Q: What surface of the target, bacterial 3-methyl-2-oxobutanoate hydroxymethyltransferase, does this antibody Fv cover?

Target: MKNILLTFAILFSAFVSAQANEVDVKNTINLFFDAFHKQDSVQLKAVATNTVILQTIGADKDGNTVVKTESYSDFIKNIVSIPEEVNFKEKLTSYTIKIDGDMANAWTEYEFWLNGKFSHCGVNSFQLFKDNGEWKIIYLIDTRRKKGCN

Starting design: VH: EVQLVESGPALVKPTQTLTLTCSFSGFSLTFAIIVLSWIRQPPGKALEWLALIIILPDSEYITYSSSLKTRLTISKDTSKSQVVLTMTNMDPVDTATYYCARMGKKNPGVPEQRNLWGRGTLVTVSS VL: QPVLTQPPSASGTPGQRVTISCSGSSSNNGELKFSWYQQVPGTAPKLLIYGDKRDHSGVPDRFSGSKSATSASLAISGLQSEDEADYYCAARDISDPFVMVFGGGTKLTVL

Folding the sequences together gives this model.
């Protein structure tokens, strides 16, 4: 009886702790997109590490599929330069989060909307690191497509 | 260095189609949302806005001057960092310097290059 | 599209304050967003004023702007000889902000 009750208490505590960690990872991702939509350079810097890597899969000038890398500072400069009249929105439609200690990954499906019109969909693949109790983005790669969106 | 360079023919005959290219360099389109406008200025006359494009890697949003919209087409080639303006049925009154300009908003942490204009290219329409 | 009206010319002497007006119309009782461009002859235009604020710190603080729903004003205090240029107002209707128009321009002469 005593060992069964202790086993239940340990399993329940681990379950609650795992859900709290997933919520914290999700909150960091949502802060990133909130800062992106608000064009907030300070908050964009705050949600990522100094060494964050940002990539996308796209075509080169010859039409070959390649991975393109952009510095995070250039990304921020481009985002804050968007005219205030441009209404852009990335809507996350799902989250799949895996956590192992101080490492997390997140698979987020998304839709991108420009001026109230659907533009494209795709997936963001995040890697995160827990830095002094706070989840920080260390890597992001995305895909995009116009077909096969649901 | 961020730059915009207009290119195209210096001389076009009446009724021909003008094709102008705006080439941009010194920044990446990988995650960018870029707003470019075409503006012209006849010699000694006022500026006239022609068209605007909002560029994403795989999409765009385009608006045209209402008086010229039947003659104008914008396209982009993101892999070449280019925007192309086509203007049909050219007439001597279309003689002008044609500018490409990047539009932006002021932000204290961003350099003054958000409203960047090219040097312009003179197009003369004459027989 | 809105129509913008500027005086074709303005003048002043060094040290004076000069004001250039821009008035416009909007078909749907809408608000216009104004900007001001300076063009030195032989060069591309450059943005001076967006709304009622200088575009950046490199624009001298003697340039200022004011606005209402359908009009705008550019003021140059302490006029200097290098301020001699063409000045254009531009506007967008907030209900259709990706359509832009320019005024006819004002040639500023410094006497």
């Amino acid at each position: 009886m005593k060992n069964i009750l202790l086993t239940f208490a340990i399993l329940f505590s681990a379950f609650v702790s795992a859900q709290a960690n997933e919520v914290d990872v999700k909150n960091t991702i949502n802060l990133f997109f909130d800062a992106f939509h608000k064009q907030d350079s300070v908050q964009l810097k705050a949600v990522a590490t100094n060494t964050v890597i940002l990539q996308t899969i796209g075509a080169d000038k010859d039409g070959n599929t390649v991975v393109k890398t952009e510095s995070y500072s250039d990304f921020i400069k481009n985002i804050v330069s968007i005219p205030e009249e441009v209404n852009f929105k990335e809507k996350l439609t799902s989250y799949t989060i895996k956590i192992d200690g101080d490492m997390a990954n997140a698979w987020t499906e998304y839709e991108f909307w420009l001026n109230g019109k659907f533009s494209h969909c795709g997936v963001n693949s995040f890697q995160l690191f827990k830095d002094n109790g706070e989840w920080k983005i260390i890597y992001l790669i995305d895909t995009r497509r116009k077909k096969g969106c649901n | 260095e961020v730059q915009l360079v207009e290119s195209g023919p210096a001389l076009v005959k009446p009724t021909q189609t003008l094709t102008l290219t705006c080439s941009f360099s010194g920044f990446s389109l990988t995650f960018a949302i870029i707003v470019l406008s075409w503006i012209r200025q006849p010699p000694g006359k006022a500026l006239e806005w022609l068209a605007l494009i909002i560029i994403l890697p795989d999409s765009e949003y385009i608006t045209y001057s209402s008086s010229l919209k039947t003659r104008l087409t914008i396209s982009k080639d993101t892999s070449k960092s280019q925007v192309v303006l086509t203007m049909t049925n050219m007439d001597p009154v279309d003689t002008a310097t044609y500018y490409c300009a990047r539009m932006g908003k002021k932000n204290p942490g961003v350099p003054e290059q958000r409203n960047l204009w090219g040097r312009g290219t003179l197009v003369t329409v004459s027989s | 599209q809105p129509v913008l009206t500027q005086p074709p010319s303005a003048s002043g002497t060094p040290g004076q304050r000069v004001t250039i007006s821009c008035s416009g119309s909007s078909s749907n009782n809408g608000e216009l967003k104004f900007s001001w461009y300076q063009q030195v002859p032989g060069t591309a235009p450059k943005l001076l004023i967006y709304g009622d604020k200088r575009d950046h710190s490199g624009v001298p603080d003697r340039f200022s702007g004011s606005k209402s729903a359908t009009s705008a004003s550019l003021a140059i205090s302490g006029l200097q000889s290098e301020d001699e240029a063409d000045y254009y107002c531009a506007a967008r209707d907030i209900s259709d902000p990706f359509v832009m128009v320019f005024g006819g321009g004002t040639k500023l002469t410094v006497l």

A: It covers a helix around Val80, the following loop with Glu84 and Glu85, and neighbouring strands bearing Leu54, Glu70 and Phe112. VH makes most contacts, while VL meets the acidic loop. Numbering is sequential along each chain; binder residues are marked VH or VL, and the rest are the target's. Every structure and effect on binding here is computed rather than measured.

Q: In the first trial, is the VH p.Val110Phe variant going to bind worse?

A: No, it is predicted to bind better, and it becomes the best design so far. VH Val110, in CDR-H3, touches only Val80, whereas phenylalanine also reaches Ile76 and Lys77. Covering more of the helix probably outweighs the contacts lost elsewhere.

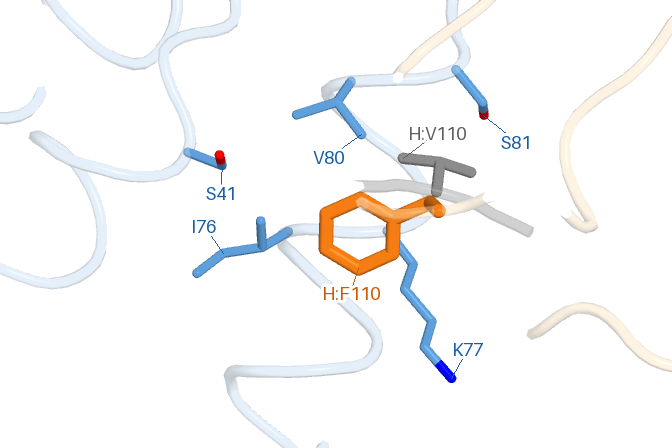
VH p.Val110Phe beside Ile76, Lys77 and Val80, with the old side chain gray, the new one orange and target residues blue. In every panel, a dashed line is a polar contact in that particular model; a bond that most other predictions lack is treated as absent in the text.

Q: Does adding VH p.Thr30Asn and p.Phe31Tyr make binding tighter or looser?

A: Looser, by prediction. In CDR-H1, VH Asn30 trades threonine's Glu70 contact for Thr56 and a backbone hydrogen bond to Arg144. VH Tyr31 keeps the ring's packing around Leu54 and Phe75 and adds hydrogen bonds, including to Gln55 and Asp142. Burying polar groups may cost more than those bonds repay.

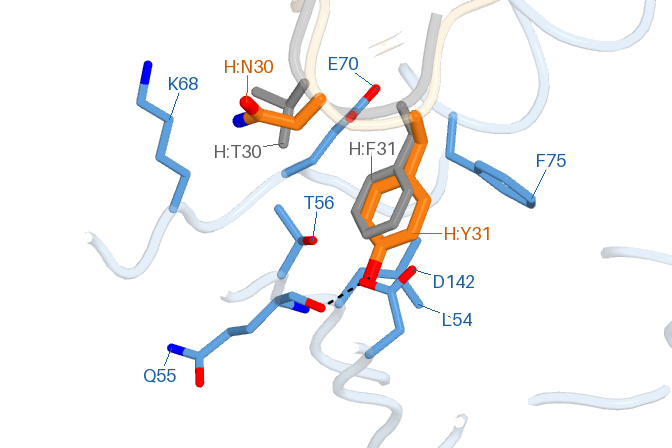
VH p.Thr30Asn and p.Phe31Tyr near Gln55, Thr56, Glu70 and Asp142.

Q: After VH p.Phe27Tyr and VL p.Phe98Arg, does binding go down?

A: Yes, predicted binding falls sharply. VH position 27 has little target contact either way. VL Phe98, in CDR-L3, lies against Glu85, Val86 and Asn115, but arginine keeps only Asn115. Lost ring packing is a plausible cause, though neither mutation is tried alone.

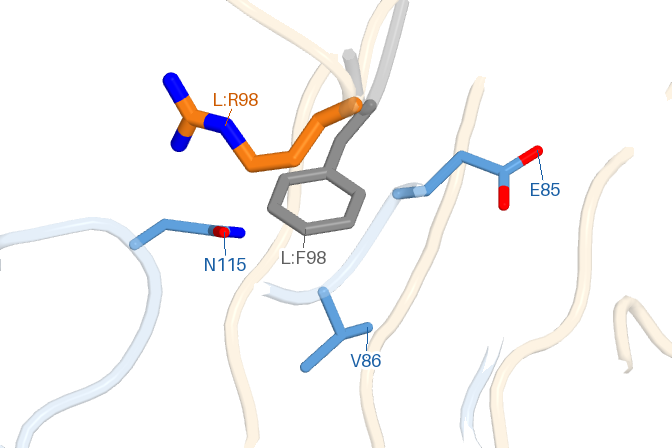
VL p.Phe98Arg beside Glu85, Val86 and Asn115.

Q: VH p.Thr30Arg with p.Phe31Val: good or bad for binding?

A: Bad; modelled binding drops steeply. VH Arg30 leaves Lys68 and Glu70 and forms a salt bridge with Asp142. VH Val31 loses the ring's strand contacts and sits against Phe36, Phe75 and Ile79, suggesting that the loop settles differently.

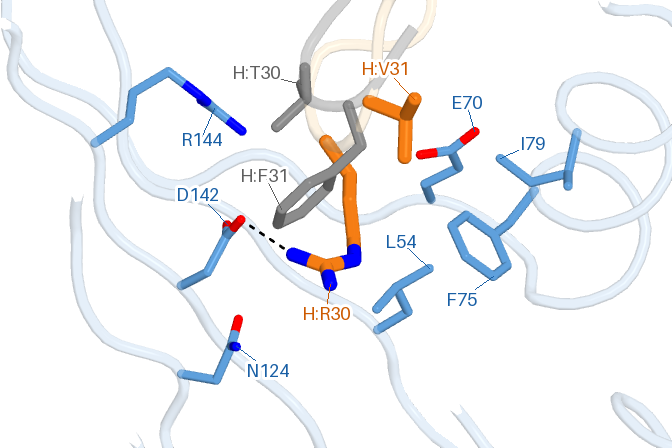
VH p.Thr30Arg and p.Phe31Val near Phe75, Ile79 and Asp142, with the old binder laid onto the new pose.

Q: Will VH p.Met103Lys and p.Gly109Glu let the binder engage more strongly?

A: Yes, more strongly in the prediction, and both carry forward. In CDR-H3, VH Met103 only grazes the target, whereas lysine rests on Pro83 and forms a salt bridge with Glu85. VH Gly109 has no stable contact, whereas glutamate hydrogen-bonds to Ser41 and pairs with Lys45. Each meets an opposite charge, so either or both could be responsible.

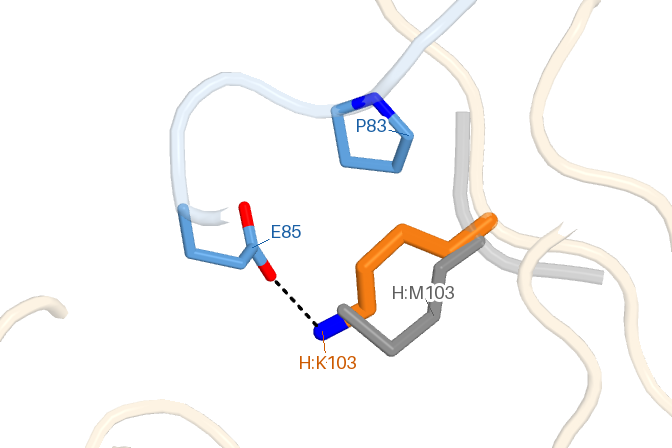
VH p.Met103Lys beside Pro83 and Glu85.

Q: Is a variant with VH p.Phe31Tyr and p.Lys105Leu going to bind worse?

A: Yes, it is predicted to be far worse. VH Tyr31 retains only Glu70 from phenylalanine's broad patch. VH Leu105 touches Val80 and Ser81 but lacks lysine's hydrogen bond to Gln39 and its backbone bond to Ser81. Both loops lose contacts, so the blame cannot be assigned to one.

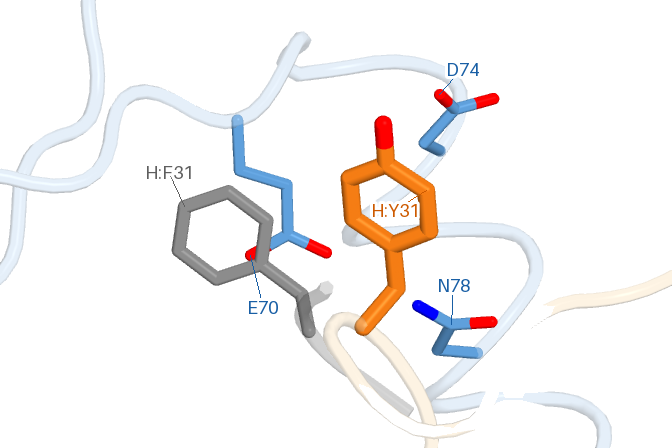
VH p.Phe31Tyr near Glu70, Asp74 and Asn78, with the old binder laid onto the new pose.

Q: And VH p.Phe31Tyr with VL p.Pro97Leu: tighter or looser?

A: Looser, as modelled. VL position 97 just brushes Glu85 either way. VH Tyr31 hydrogen-bonds to Asp142 and the Gln55 backbone but loses packing against Gln55 and Thr56. Three tyrosine variants faring worse suggests that the hydroxyl is unwelcome, although each carries a second mutation.

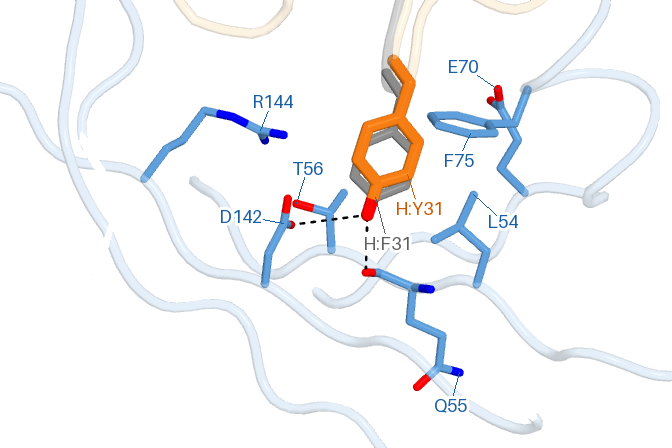
VH p.Phe31Tyr among Leu54, Gln55, Thr56 and Asp142.

Q: After VH p.Tyr61Phe and p.Glu109Leu, does binding go down?

A: Yes, computed binding goes down. VH position 61, in CDR-H2, only skims Leu114 with either ring. Leucine cannot make the bonds that VH Glu109 forms with Ser41 and Lys45, which seems the likelier cause.

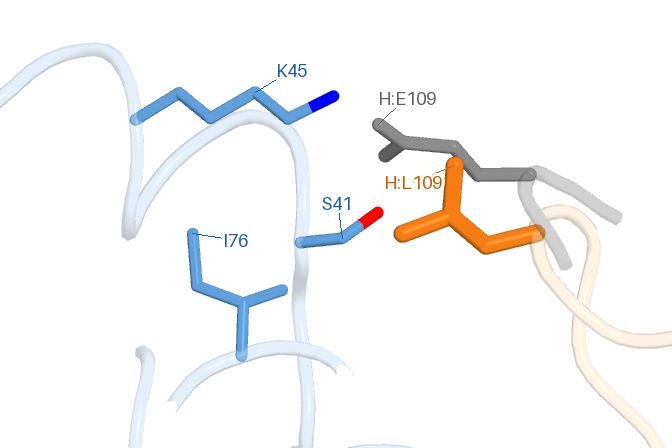
VH p.Glu109Leu beside Ser41 and Lys45.

Q: VH p.Lys105Arg with VL p.Arg92Trp: good or bad?

A: Neither; predicted binding holds steady. VH Arg105 keeps the backbone bond to Ser81 and exchanges the Gln39 hydrogen bond for a salt bridge with Glu84. VL Trp92 still touches Glu85 but loses arginine's salt bridge there. The gains and losses may cancel.

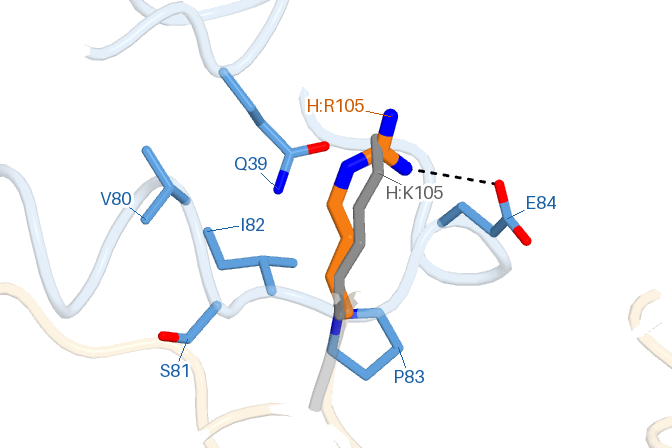
VH p.Lys105Arg near Gln39, Ser81 and Glu84.

Q: Will VL p.Tyr50Phe and p.Arg92Trp make it engage more strongly?

A: No, about as strongly, by prediction. VL framework position 50 loses its hydrogen bond to Glu84, and VL position 92 its salt bridge to Glu85. The new rings lie along Glu84 to Val86, perhaps replacing polar bonds with packing of similar worth.

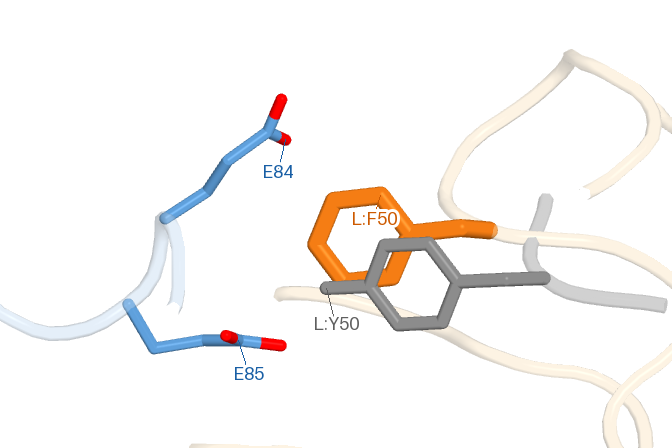
VL p.Tyr50Phe beside Glu84 and Glu85.

Q: Is the VL p.Lys33Tyr variant going to bind worse?

A: No, it is expected to bind about equally. VL Lys33, in CDR-L1, has no lasting contact in the best design so far, and tyrosine only grazes Glu84, so the position appears peripheral.

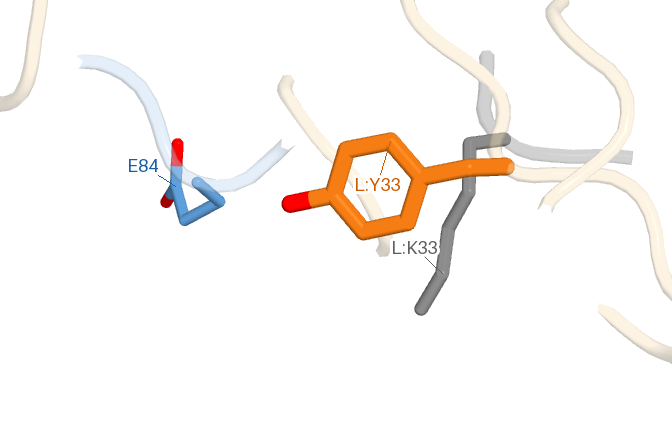
VL p.Lys33Tyr near Glu84.

Q: Does VH p.Phe31Val alone bind more tightly or more loosely?

A: Far more loosely, in the prediction. VH Phe31 contacts Leu54, Gln55, Thr56, Glu70, Phe75 and Asp142; valine reaches only Glu70. Nearby VH Ser28 also loses its hydrogen bonds. This trial isolates the ring, which appears both to fill a partly hydrophobic site and to hold CDR-H1 in place.

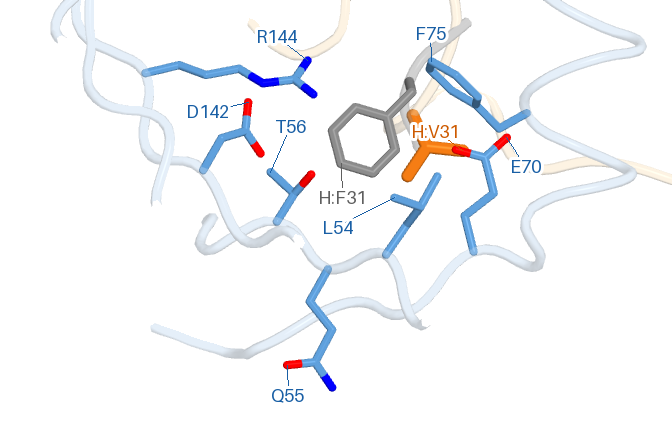
VH p.Phe31Val among Leu54, Thr56, Glu70 and Phe75.

Q: After VH p.Ser28Asn, does binding go down?

A: No, modelled binding stays level. Asparagine keeps the backbone bond to Asn78 and replaces serine's hydrogen bond to Glu70 with packing against Glu70 and Asp74, apparently an even exchange.

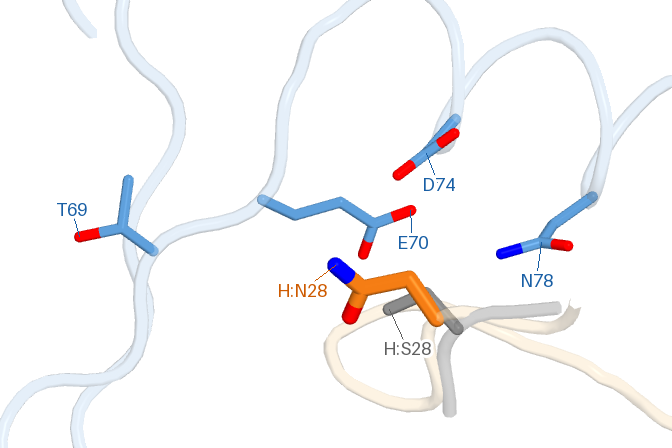
VH p.Ser28Asn near Glu70, Asp74 and Asn78.

Q: VH p.Ser28Gln with p.Ala32Gly: good or bad?

A: Neither, really; computed binding holds. VH Gln28 loses the hydrogen bonds to Glu70 and Asn78, and VH Gly32 gives up most of alanine's contact with Asn78. The contacts do not explain why this costs so little.

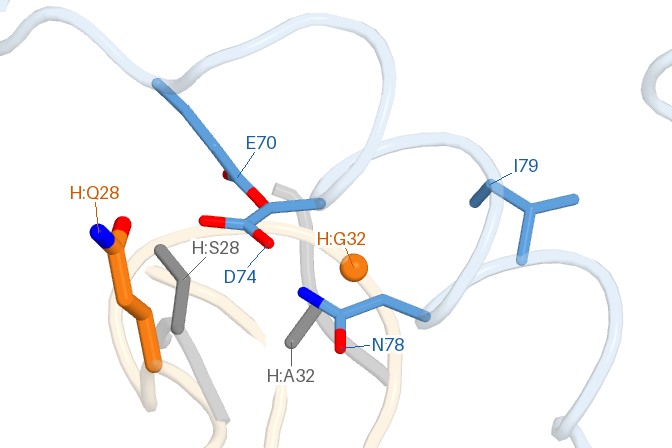
VH p.Ser28Gln and p.Ala32Gly near Glu70, Asn78 and Ile79.

Q: Will VH p.Thr30Val and p.Gly104Val let it engage more strongly?

A: Yes, predicted binding strengthens, and both join the best design so far. VH Thr30 touches Thr56 and Glu70, with a backbone bond to the latter; valine instead rests against Lys68 and Glu70. VH Val104 lies on Ser81, which glycine scarcely reaches. Snugger nonpolar packing may help, but neither mutation can be credited separately.

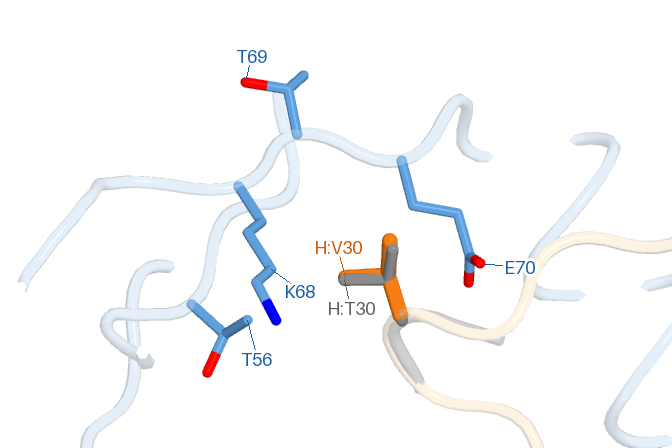
VH p.Thr30Val beside Thr56, Lys68 and Glu70.

Q: Is a variant with VH p.Ile33Phe and VL p.Lys33Tyr going to bind worse?

A: Yes, worse by prediction. VH Phe33 keeps isoleucine's contacts with Ile82, Phe88 and Phe112 and adds Ile79, yet hydrogen bonds to Gln39 and Glu84 disappear elsewhere. VL position 33 stays out of contact, and its mutation is neutral alone in an earlier design, so the bulkier VH ring may be nudging the binder aside.

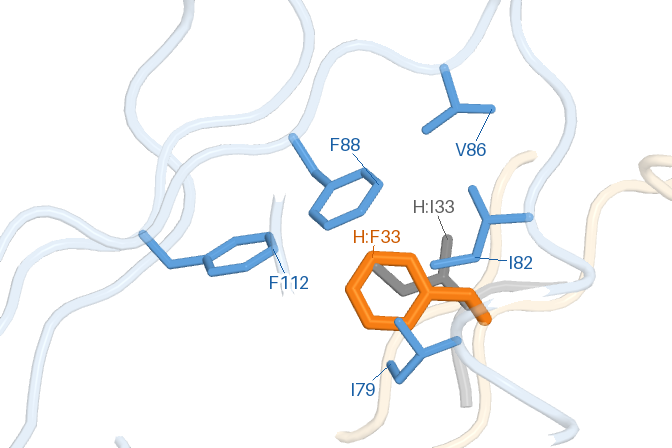
VH p.Ile33Phe among Ile79, Ile82, Phe88 and Phe112.

Q: With VH p.Val35Ser and p.Glu109Asp, is binding tighter or looser?

A: Looser, as modelled. VH Ser35 still touches Pro83, but offers it a more polar partner than valine. VH Asp109 keeps the hydrogen bond to Ser41 and loses the salt bridge to Lys45, probably because it is shorter than glutamate. Either change could matter.

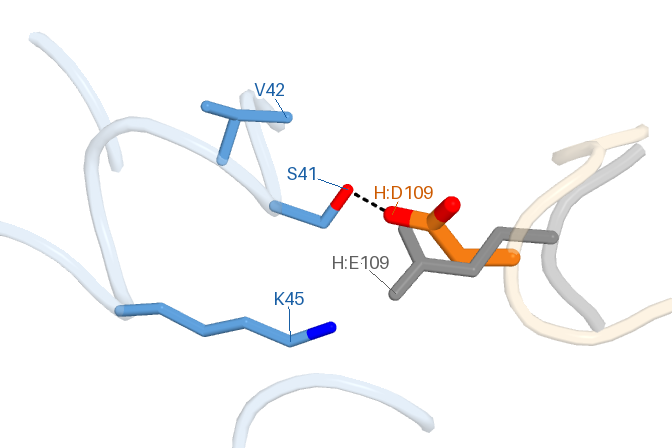
VH p.Glu109Asp beside Ser41 and Lys45.

Q: Which design is best overall?

A: It is the one carrying VH p.Thr30Val, p.Met103Lys, p.Gly104Val, p.Gly109Glu and p.Val110Phe, with VL unchanged. It is predicted to bind far better than the start, and its interface is modelled with confidence.

Final design: VH: EVQLVESGPALVKPTQTLTLTCSFSGFSLVFAIIVLSWIRQPPGKALEWLALIIILPDSEYITYSSSLKTRLTISKDTSKSQVVLTMTNMDPVDTATYYCARKVKKNPEFPEQRNLWGRGTLVTVSS VL: QPVLTQPPSASGTPGQRVTISCSGSSSNNGELKFSWYQQVPGTAPKLLIYGDKRDHSGVPDRFSGSKSATSASLAISGLQSEDEADYYCAARDISDPFVMVFGGGTKLTVL

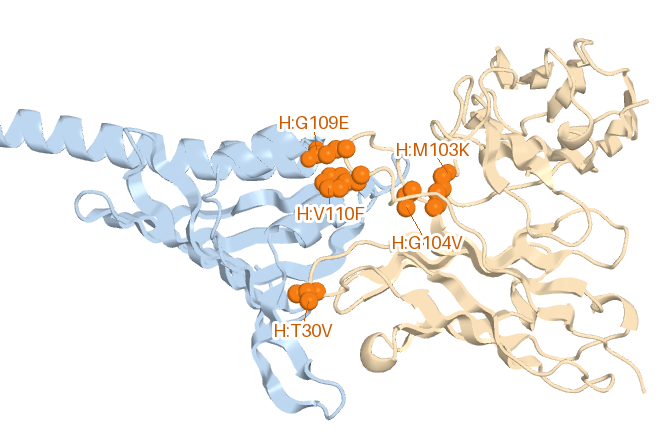
The final complex, with the target pale blue, the binder pale orange and side chains that differ from the start as orange spheres.

Q: What does this target want from a binder?

A: The predictions favor well-fitted hydrophobic side chains: VH Phe31 against Leu54 and Phe75, VH Phe110 along the helix, and VH Ile33 against Ile82, Phe88 and Phe112. VL Phe98 covers Val86, and small valines suit VH positions 30 and 104. They also favor complementary charges with enough reach, VH Lys103 for Glu85 and VH Glu109 for Lys45, along with the backbone bond from VH position 105 to Ser81. The two VH phenylalanines have the clearest support, since the rest comes from paired mutations.

Above all, they argue against shrinking VH Phe31. Less certainly, they disfavor tyrosine there, a ring at VH position 33, a shorter or uncharged side chain at VH position 109, and arginine at VL position 98. VH position 28 and VL positions 33, 50 and 92 tolerate the substitutions tried, without a predicted gain.